User: The target is GDP-mannose pyrophosphatase.

Target sequence: MDTIRHPGAAAIVPLLEDRHVVMIRQYRHAIGEFLLEIPAGTLDKGETALECARRELVEEVGYEASKFRKIGEIVPVPGYSNERIHIFLATGLKLSRQDLNQDEVLEIELLPLSTALDMVRQREIYDAKTIAGLFLASKVLNVKG

Starting binder: DAEARRQLAELDALARSKLRAAGFSEAEVDRVIRQVQRLLDNLAREGTPEQELVRIFARWIREVFN

The two are predicted to dock like this:
């Protein structure tokens, strides 16, 4: 039995110094609603996961970051596909001058990381890669000795 | 607090000026500012003091414009 092959994806938790996370609201046709998500996208041919993360961050939220840290990796649908989603924490955010003539229908939201985690607990955030990214970022930032 | 509100207005004008200087169109300026203002509005509703909102906005400007 052949699985569905997927080039892979990168997802980014973009974090401002005050621990505000940059998120998007994205319409998902399969669900029929807007979901609150971290930025993410599919790898282009020949692109590394890190290169994809850098590109997708600028394209989707208009920020570039000076530092990326891989914080995890998930296999979202192993019964159907070999897709892997590489998850990065991005810091040192700066606004990027990009071509804003794109047809992106994305709403950008800034919110405290603690608020986003509460929304997961309250079932207001239920996108799998977003839940994973938010909690992985929280672990990296709040590790106590 | 009238002083904090004046400072927030000054930071708004500064951020808009920096965005224009960086080549952002008026529509892009409005979109970016709206994102930050929504954050500040939500923080205010949750009880964040206006003086802390001033510091948050100022820090965002320093971070994202270098």
């Amino acid at each position: 039995m052949d699985t569905i092959r997927h080039p892979g994806a990168a997802a980014i938790v973009p974090l401002l110094e005050d621990r505000h996370v940059v998120m998007i609201r994205q319409y998902r046709h399969a669900i029929g609603e807007f979901l609150l998500e971290i930025p993410a996208g599919t790898l282009d041919k020949g692109e590394t996961a890190l290169e994809c993360a850098r590109r997708e961050l600028v394209e989707e939220v208009g920020y570039e970051a000076s530092k990326f840290r891989k914080i995890g990796e998930i296999v979202p649908v192993p019964g159907y596909s070999n897709e892997r989603i590489h998850i990065f924490l991005a810091t040192g955010l700066k606004l990027s001058r990009q071509d804003l003539n794109q047809d992106e229908v994305l709403e950008i939201e800034l919110l405290p990381l603690s608020t986003a985690l509460d929304m997961v607990r309250q079932r207001e955030i239920y996108d799998a890669k977003t839940i994973a990214g938010l909690f992985l970022a929280s672990k990296v930032l709040n590790v106590k000795g | 607090d009238a002083e904090a509100r004046r400072q927030l207005a000054e930071l708004d004008a500064l951020a808009r000026s920096k965005l224009r200087a960086a080549g952002f169109s008026e529509a892009e300026v409005d979109r970016v500012i709206r994102q930050v203002q929504r954050l500040l509005d939500n923080l205010a509703r949750e009880g964040t003091p206006e003086q802390e909102l001033v510091r948050i906005f100022a820090r965002w400007i320093r971070e994202v414009f270098n």

Reply: All structures and binding effects discussed here are computed predictions rather than laboratory measurements.

User: With Leu43Lys+Ile56Leu, would the binder hold the target more firmly?

Reply: No, far less firmly, the predictions say. Binder Leu43 grazes target His20 and Pro112, while binder Ile56 brushes target Asp18 and His20. The variant has no reliable bound arrangement, and neither change can be blamed separately.

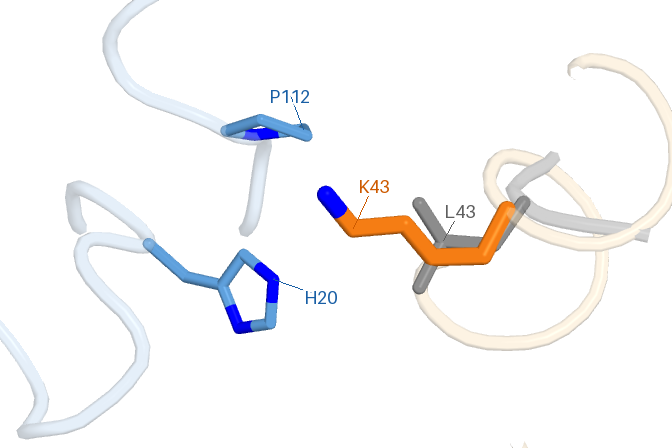
Leu43Lys overlaid on the parent's pose near target His20 and Pro112, with the old side chain gray, the new orange and target residues blue. Only one of the repeated predictions is pictured each time, with dashes for its possible hydrogen bonds; the text goes by what most predictions agree on, which may be fewer bonds.

User: How would Glu63Gln affect engagement with the target?

Reply: Predicted engagement stays about the same. Both residues, in the binder's third helix, rest against target Leu16 and Glu17 and hydrogen-bond to the Glu17 backbone. Glutamine removes a negative charge near Glu17, apparently to little benefit.

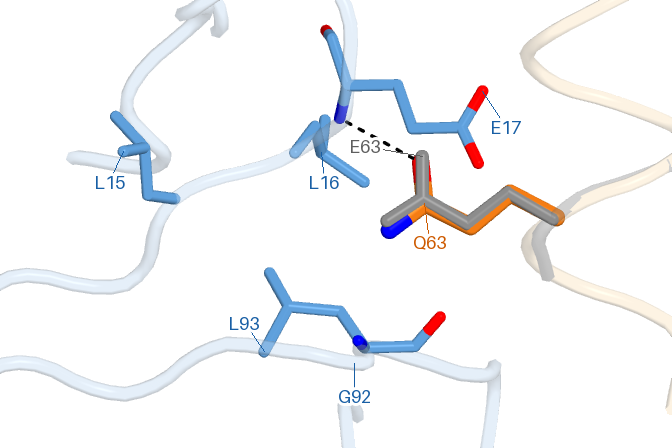
Glu63Gln beside target Leu16 and Glu17.

User: Is the Ile56Gln variant predicted to bind more strongly?

Reply: No, it appears to bind far more weakly. The third-helix isoleucine only skims target Asp18 and His20, yet glutamine leaves the binder's placement uncertain. A nonpolar side chain here may support the binder's own fold.

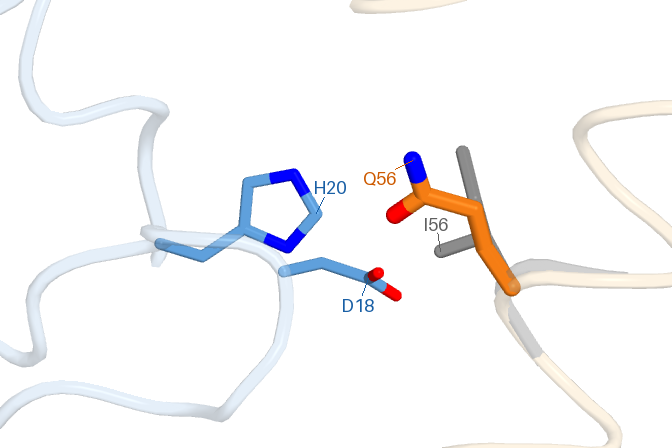
Ile56Gln overlaid on the parent's pose near target Asp18 and His20.

User: Does Ala22Trp compromise binding relative to the parent sequence?

Reply: Yes, predicted binding suffers severely. In the binder's first helix, alanine just reaches target Arg97. Tryptophan lies against target Leu95 and Arg97, and binder Arg38 gains a hydrogen bond to the backbone of target Ile108. These added contacts don't explain the loss.

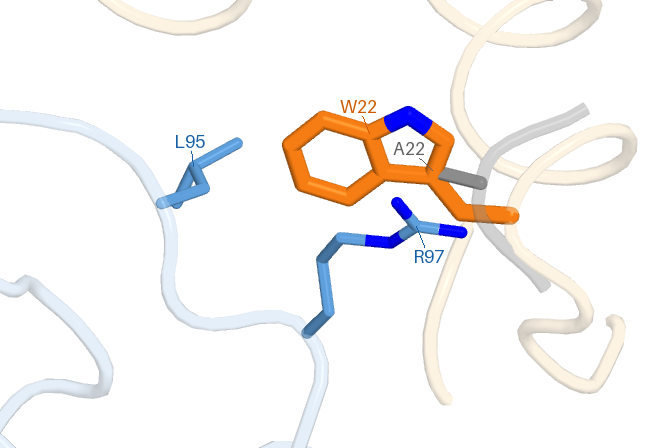
Ala22Trp beside target Leu95 and Arg97.

User: Should I worry about what Glu28Asn does to binding?

Reply: No, it seems to leave predicted binding alone. The second-helix glutamate leans on target Leu100, whereas asparagine makes no lasting contact, so that interaction looks dispensable.

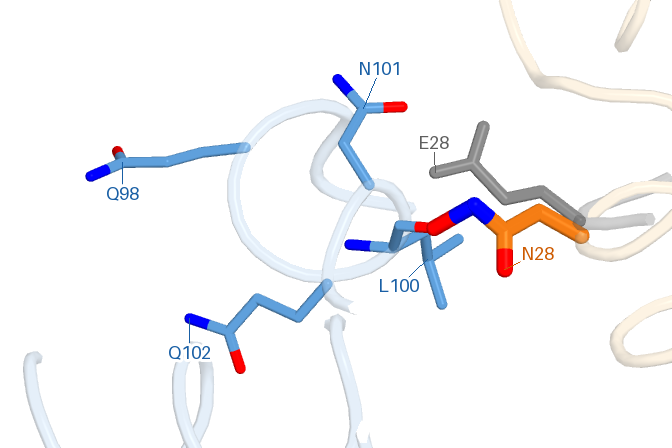
Glu28Asn near target Leu100 and Asn101.

User: Would Glu63Trp give the binder a firmer hold?

Reply: No, the modelled hold is much weaker. Glutamate fits against target Leu16 and Glu17, but with tryptophan no dependable complex emerges. The large ring may crowd this spot.

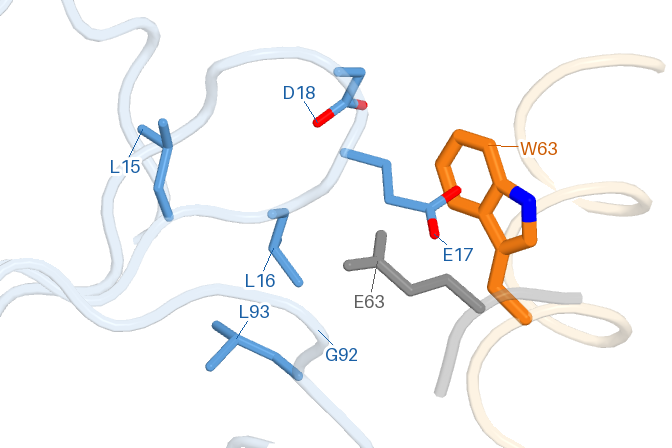
Glu63Trp near target Leu16, Glu17 and Asp18.

User: What does Leu39Gln do to engagement?

Reply: It sharply weakens predicted engagement. Binder Leu39, in the second helix, nestles against target His20 and Leu110. With glutamine the binder has no convincing placement, suggesting that a polar amide suits this patch poorly.

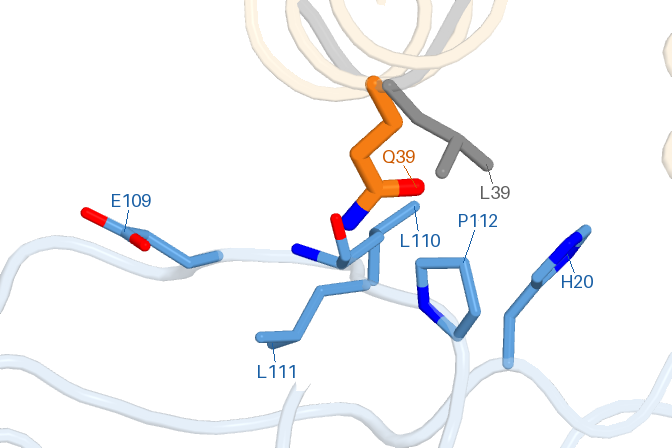
Leu39Gln overlaid on the parent's pose near target His20 and Leu110.

User: Is Leu39Tyr expected to bind more strongly?

Reply: No, it is expected to bind far more weakly. Tyrosine still meets target His20 and Leu110. Binder Phe24 also gains contact with target Leu100, and binder Glu28 touches and hydrogen-bonds to target Asn101. The contacts don't account for the drop, though alongside glutamine it suggests that leucine's shape and nonpolar character matter.

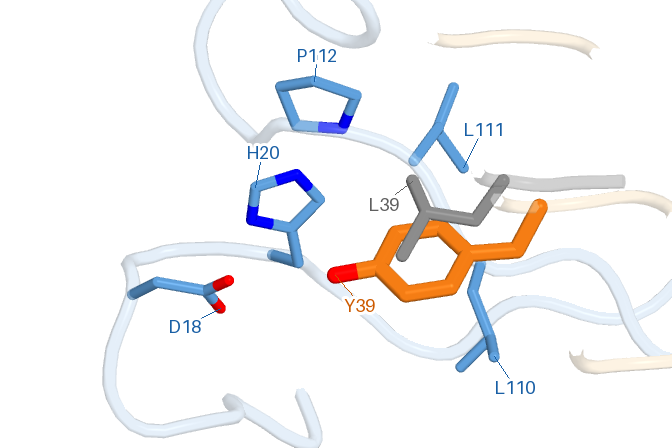
Leu39Tyr beside target His20 and Leu110.

User: Does Val64Ala cost the binder any affinity?

Reply: Yes, a great deal of predicted affinity. Binder Val64, ending the third helix, sits against target Tyr63 and Leu95 and shares a backbone hydrogen bond with Leu95. Alanine yields no trustworthy pose, perhaps because it covers too little of this hydrophobic surface.

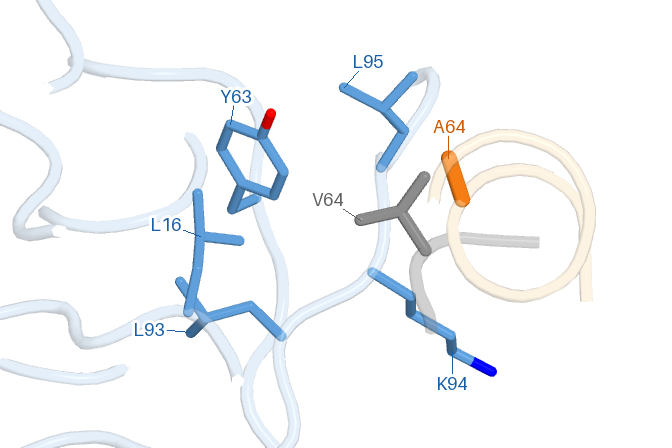
Val64Ala near target Tyr63 and Leu95.

User: Is Ala22Val any cause for concern?

Reply: Yes, binding is predicted to worsen. Valine presses against target Arg97, which alanine only grazes. As with tryptophan, closer contact with that arginine brings no advantage, though the reason for the loss is unclear.

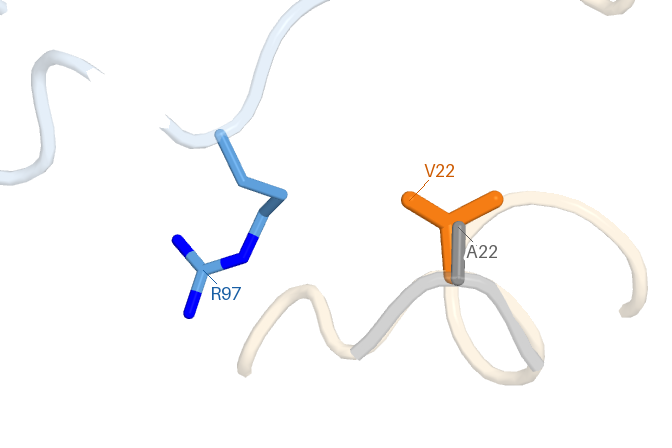
Ala22Val beside target Arg97.

User: Would the binder hold on more firmly with Val32Leu+Glu63Leu?

Reply: No, it is predicted to hold far less firmly. Binder Val32, in the second helix, contacts target Leu95, and binder Glu63 meets target Leu16 and Glu17. The variant has no well-defined binding mode. Crowding at position 32 or losing the side-chain hydrogen bond at 63 could contribute, but their effects can't be separated.

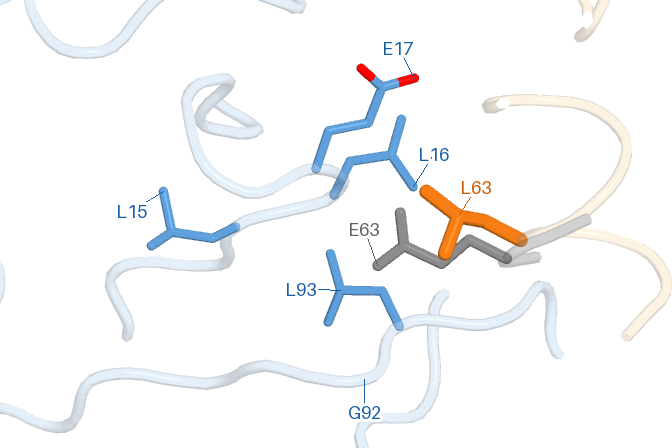
Glu63Leu near target Leu16 and Glu17.

User: How would Ala22Met+Ile33Val alter engagement?

Reply: It strengthens predicted engagement, and this variant becomes the parent sequence. Binder position 22 trades a glancing contact with target Arg97 for packing against target Leu95. Position 33, in the second helix, has no persistent target contact before or after. Flexible methionine may fit where tryptophan and valine don't, but the credit belongs to the pair.

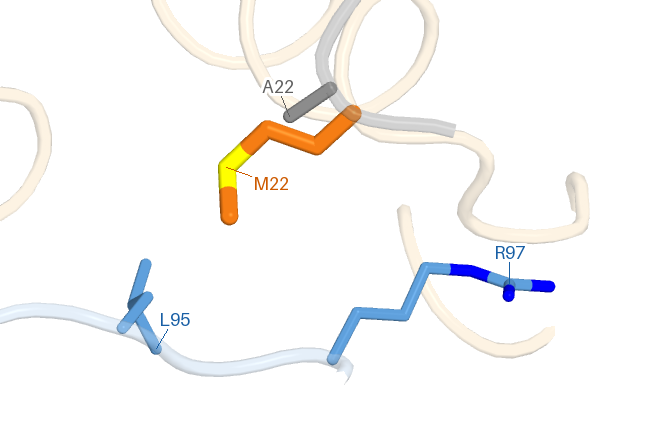
Ala22Met beside target Leu95 and Arg97.

User: Is the Glu63Ser variant predicted to bind more strongly?

Reply: Yes, it appears to, and Ser63 joins the parent sequence. Serine still touches target Glu17 but gives up the hydrogen bond there and the contact with target Leu16. Its backbone now hydrogen-bonds to target Lys94. Since glutamine also removes the charge without helping, small size may be what counts.

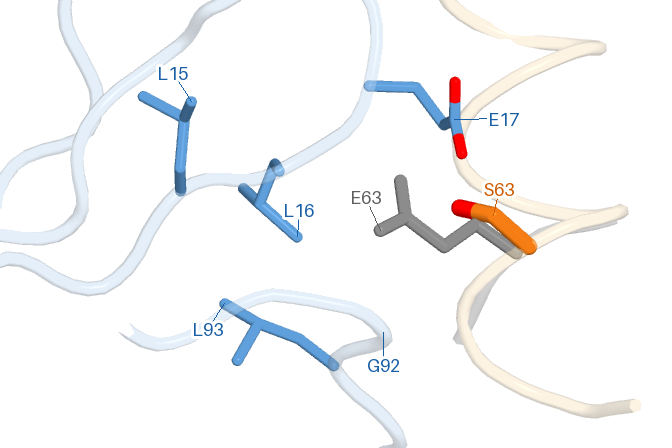
Glu63Ser near target Leu16 and Glu17.

User: Does Arg59Asn compromise binding compared with that parent sequence?

Reply: No, it's a predicted improvement and is carried forward. The third-helix arginine forms a salt bridge with target Asp18. Asparagine instead hydrogen-bonds to Asp18 and rests against target Glu17, while binder Arg55 takes over the salt bridge. The shorter side chain may let both binder residues engage this acidic stretch.

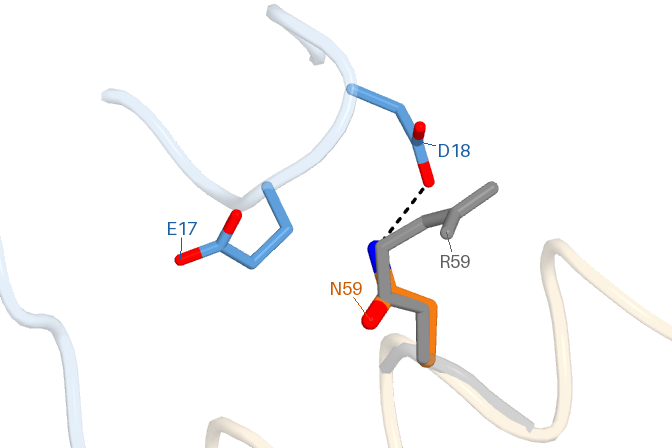
Arg59Asn beside target Glu17 and Asp18.

User: Should I be concerned about Arg38Val?

Reply: No, computed binding is about the same, and the parent sequence stays. The second-helix arginine only brushes target Ile108, and valine makes no regular contact, so there is probably little to lose.

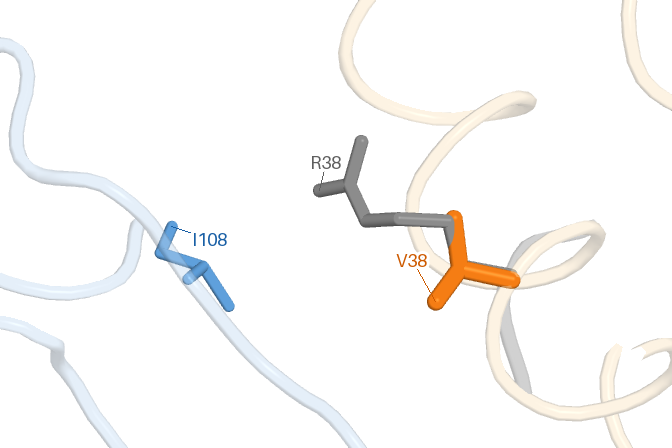
Arg38Val near target Ile108.

User: With Gly23Asp, would the hold be firmer?

Reply: No, it is modelled as about equally firm, so the change isn't kept. The loop glycine's backbone hydrogen-bonds to target Arg97, which aspartate scarcely reaches. In possible compensation, binder Glu28 gains a salt bridge with that arginine, and binder Arg31 meets target Val105.

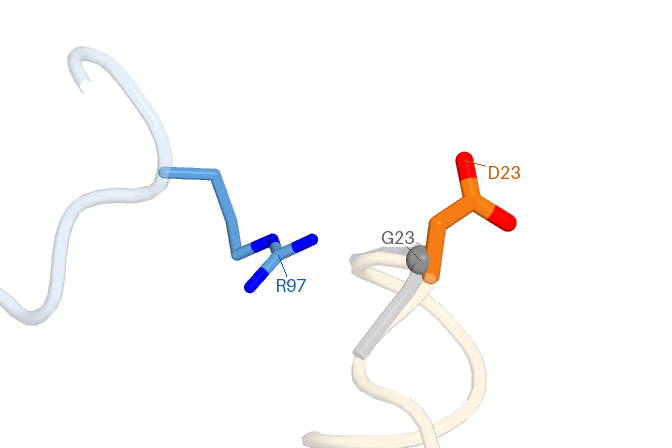
Gly23Asp beside target Arg97.

User: How does engagement respond to Val64Glu?

Reply: It is predicted to weaken greatly. Valine's fit against target Tyr63 and Leu95 gives way to an uncertain pose. Together with alanine, this suggests that the site needs sufficient nonpolar bulk.

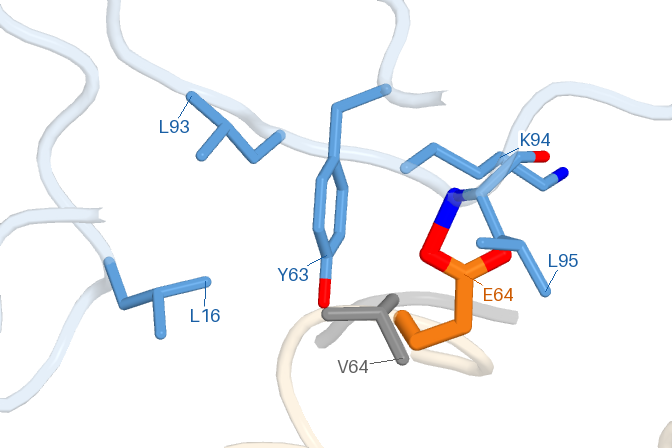
Val64Glu near target Tyr63 and Leu95.

User: Is stronger binding predicted for Gln35Leu?

Reply: No, much weaker binding is predicted. Binder Gln35, in the second helix, lies across target Ile108 and Leu110, whereas the leucine variant can't be placed reliably. Those nonpolar neighbors would seem to suit leucine, so the contacts leave this unexplained.

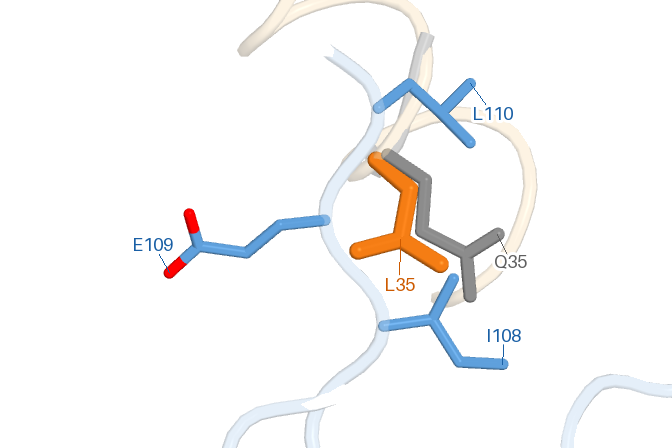
Gln35Leu overlaid on the parent's pose near target Ile108 and Leu110.

User: Does Leu19Val+Phe65Asn compromise binding relative to the parent sequence?

Reply: Yes, predicted binding declines. First-helix position 19 goes from grazing target Leu95 to resting on it, while loop position 65 loses its contact with that leucine. Binder Met22 and Ile56 gain contacts with target Ser96 and His20, respectively, and binder Ser63 gains a backbone hydrogen bond with target Leu95.

Meanwhile, binder Gly23 loses its hydrogen bond to target Arg97, and binder Trp60 and Ser63 lose their respective packing against target Leu95 and Glu17. Poorer coverage of Leu95 may matter, but neither change is tested alone.

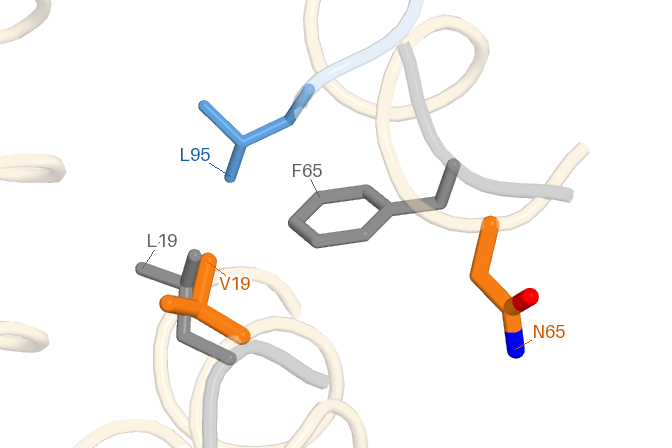
Leu19Val+Phe65Asn around target Leu95.

User: Which design comes out best overall?

Reply: The one carrying Ala22Met+Ile33Val+Arg59Asn+Glu63Ser. It is predicted to bind far better than the starting binder, with a confidently modelled interface.

Final binder: DAEARRQLAELDALARSKLRAMGFSEAEVDRVVRQVQRLLDNLAREGTPEQELVRIFANWIRSVFN

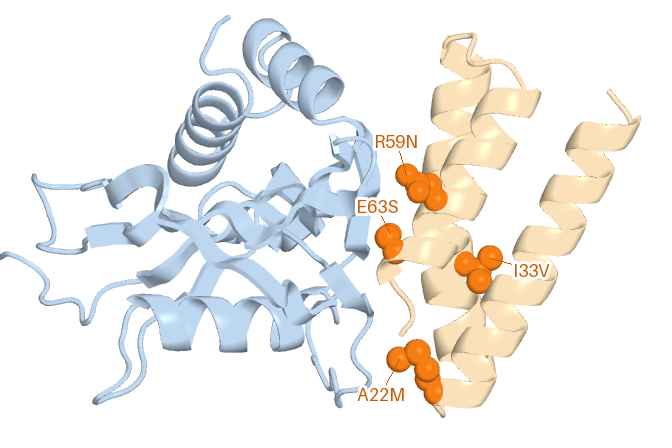
The final complex, with the target pale blue, the binder pale orange and side chains that differ from the start as orange spheres.

User: What does this target want from a binder?

Reply: The predictions favor a nonpolar cluster around target Leu95, supplied by binder Met22, Val32, Trp60, Val64 and Phe65, with Trp60 also hydrogen-bonding to target Tyr63. Met22 is supported only in combination with Val33. Along target His20, Ile108 and Leu110, they favor keeping binder Gln35 and Leu39. Near target Glu17 and Asp18, they favor short, neutral polar side chains at binder positions 59 and 63, with Arg55 providing the salt bridge.

Binder positions 23, 28 and 38 tolerate the changes tried. The predictions argue against shrinking Val64 or making it acidic, glutamine or tyrosine at 39, glutamine at 56, leucine at 35, tryptophan at 63, and tryptophan or valine at 22.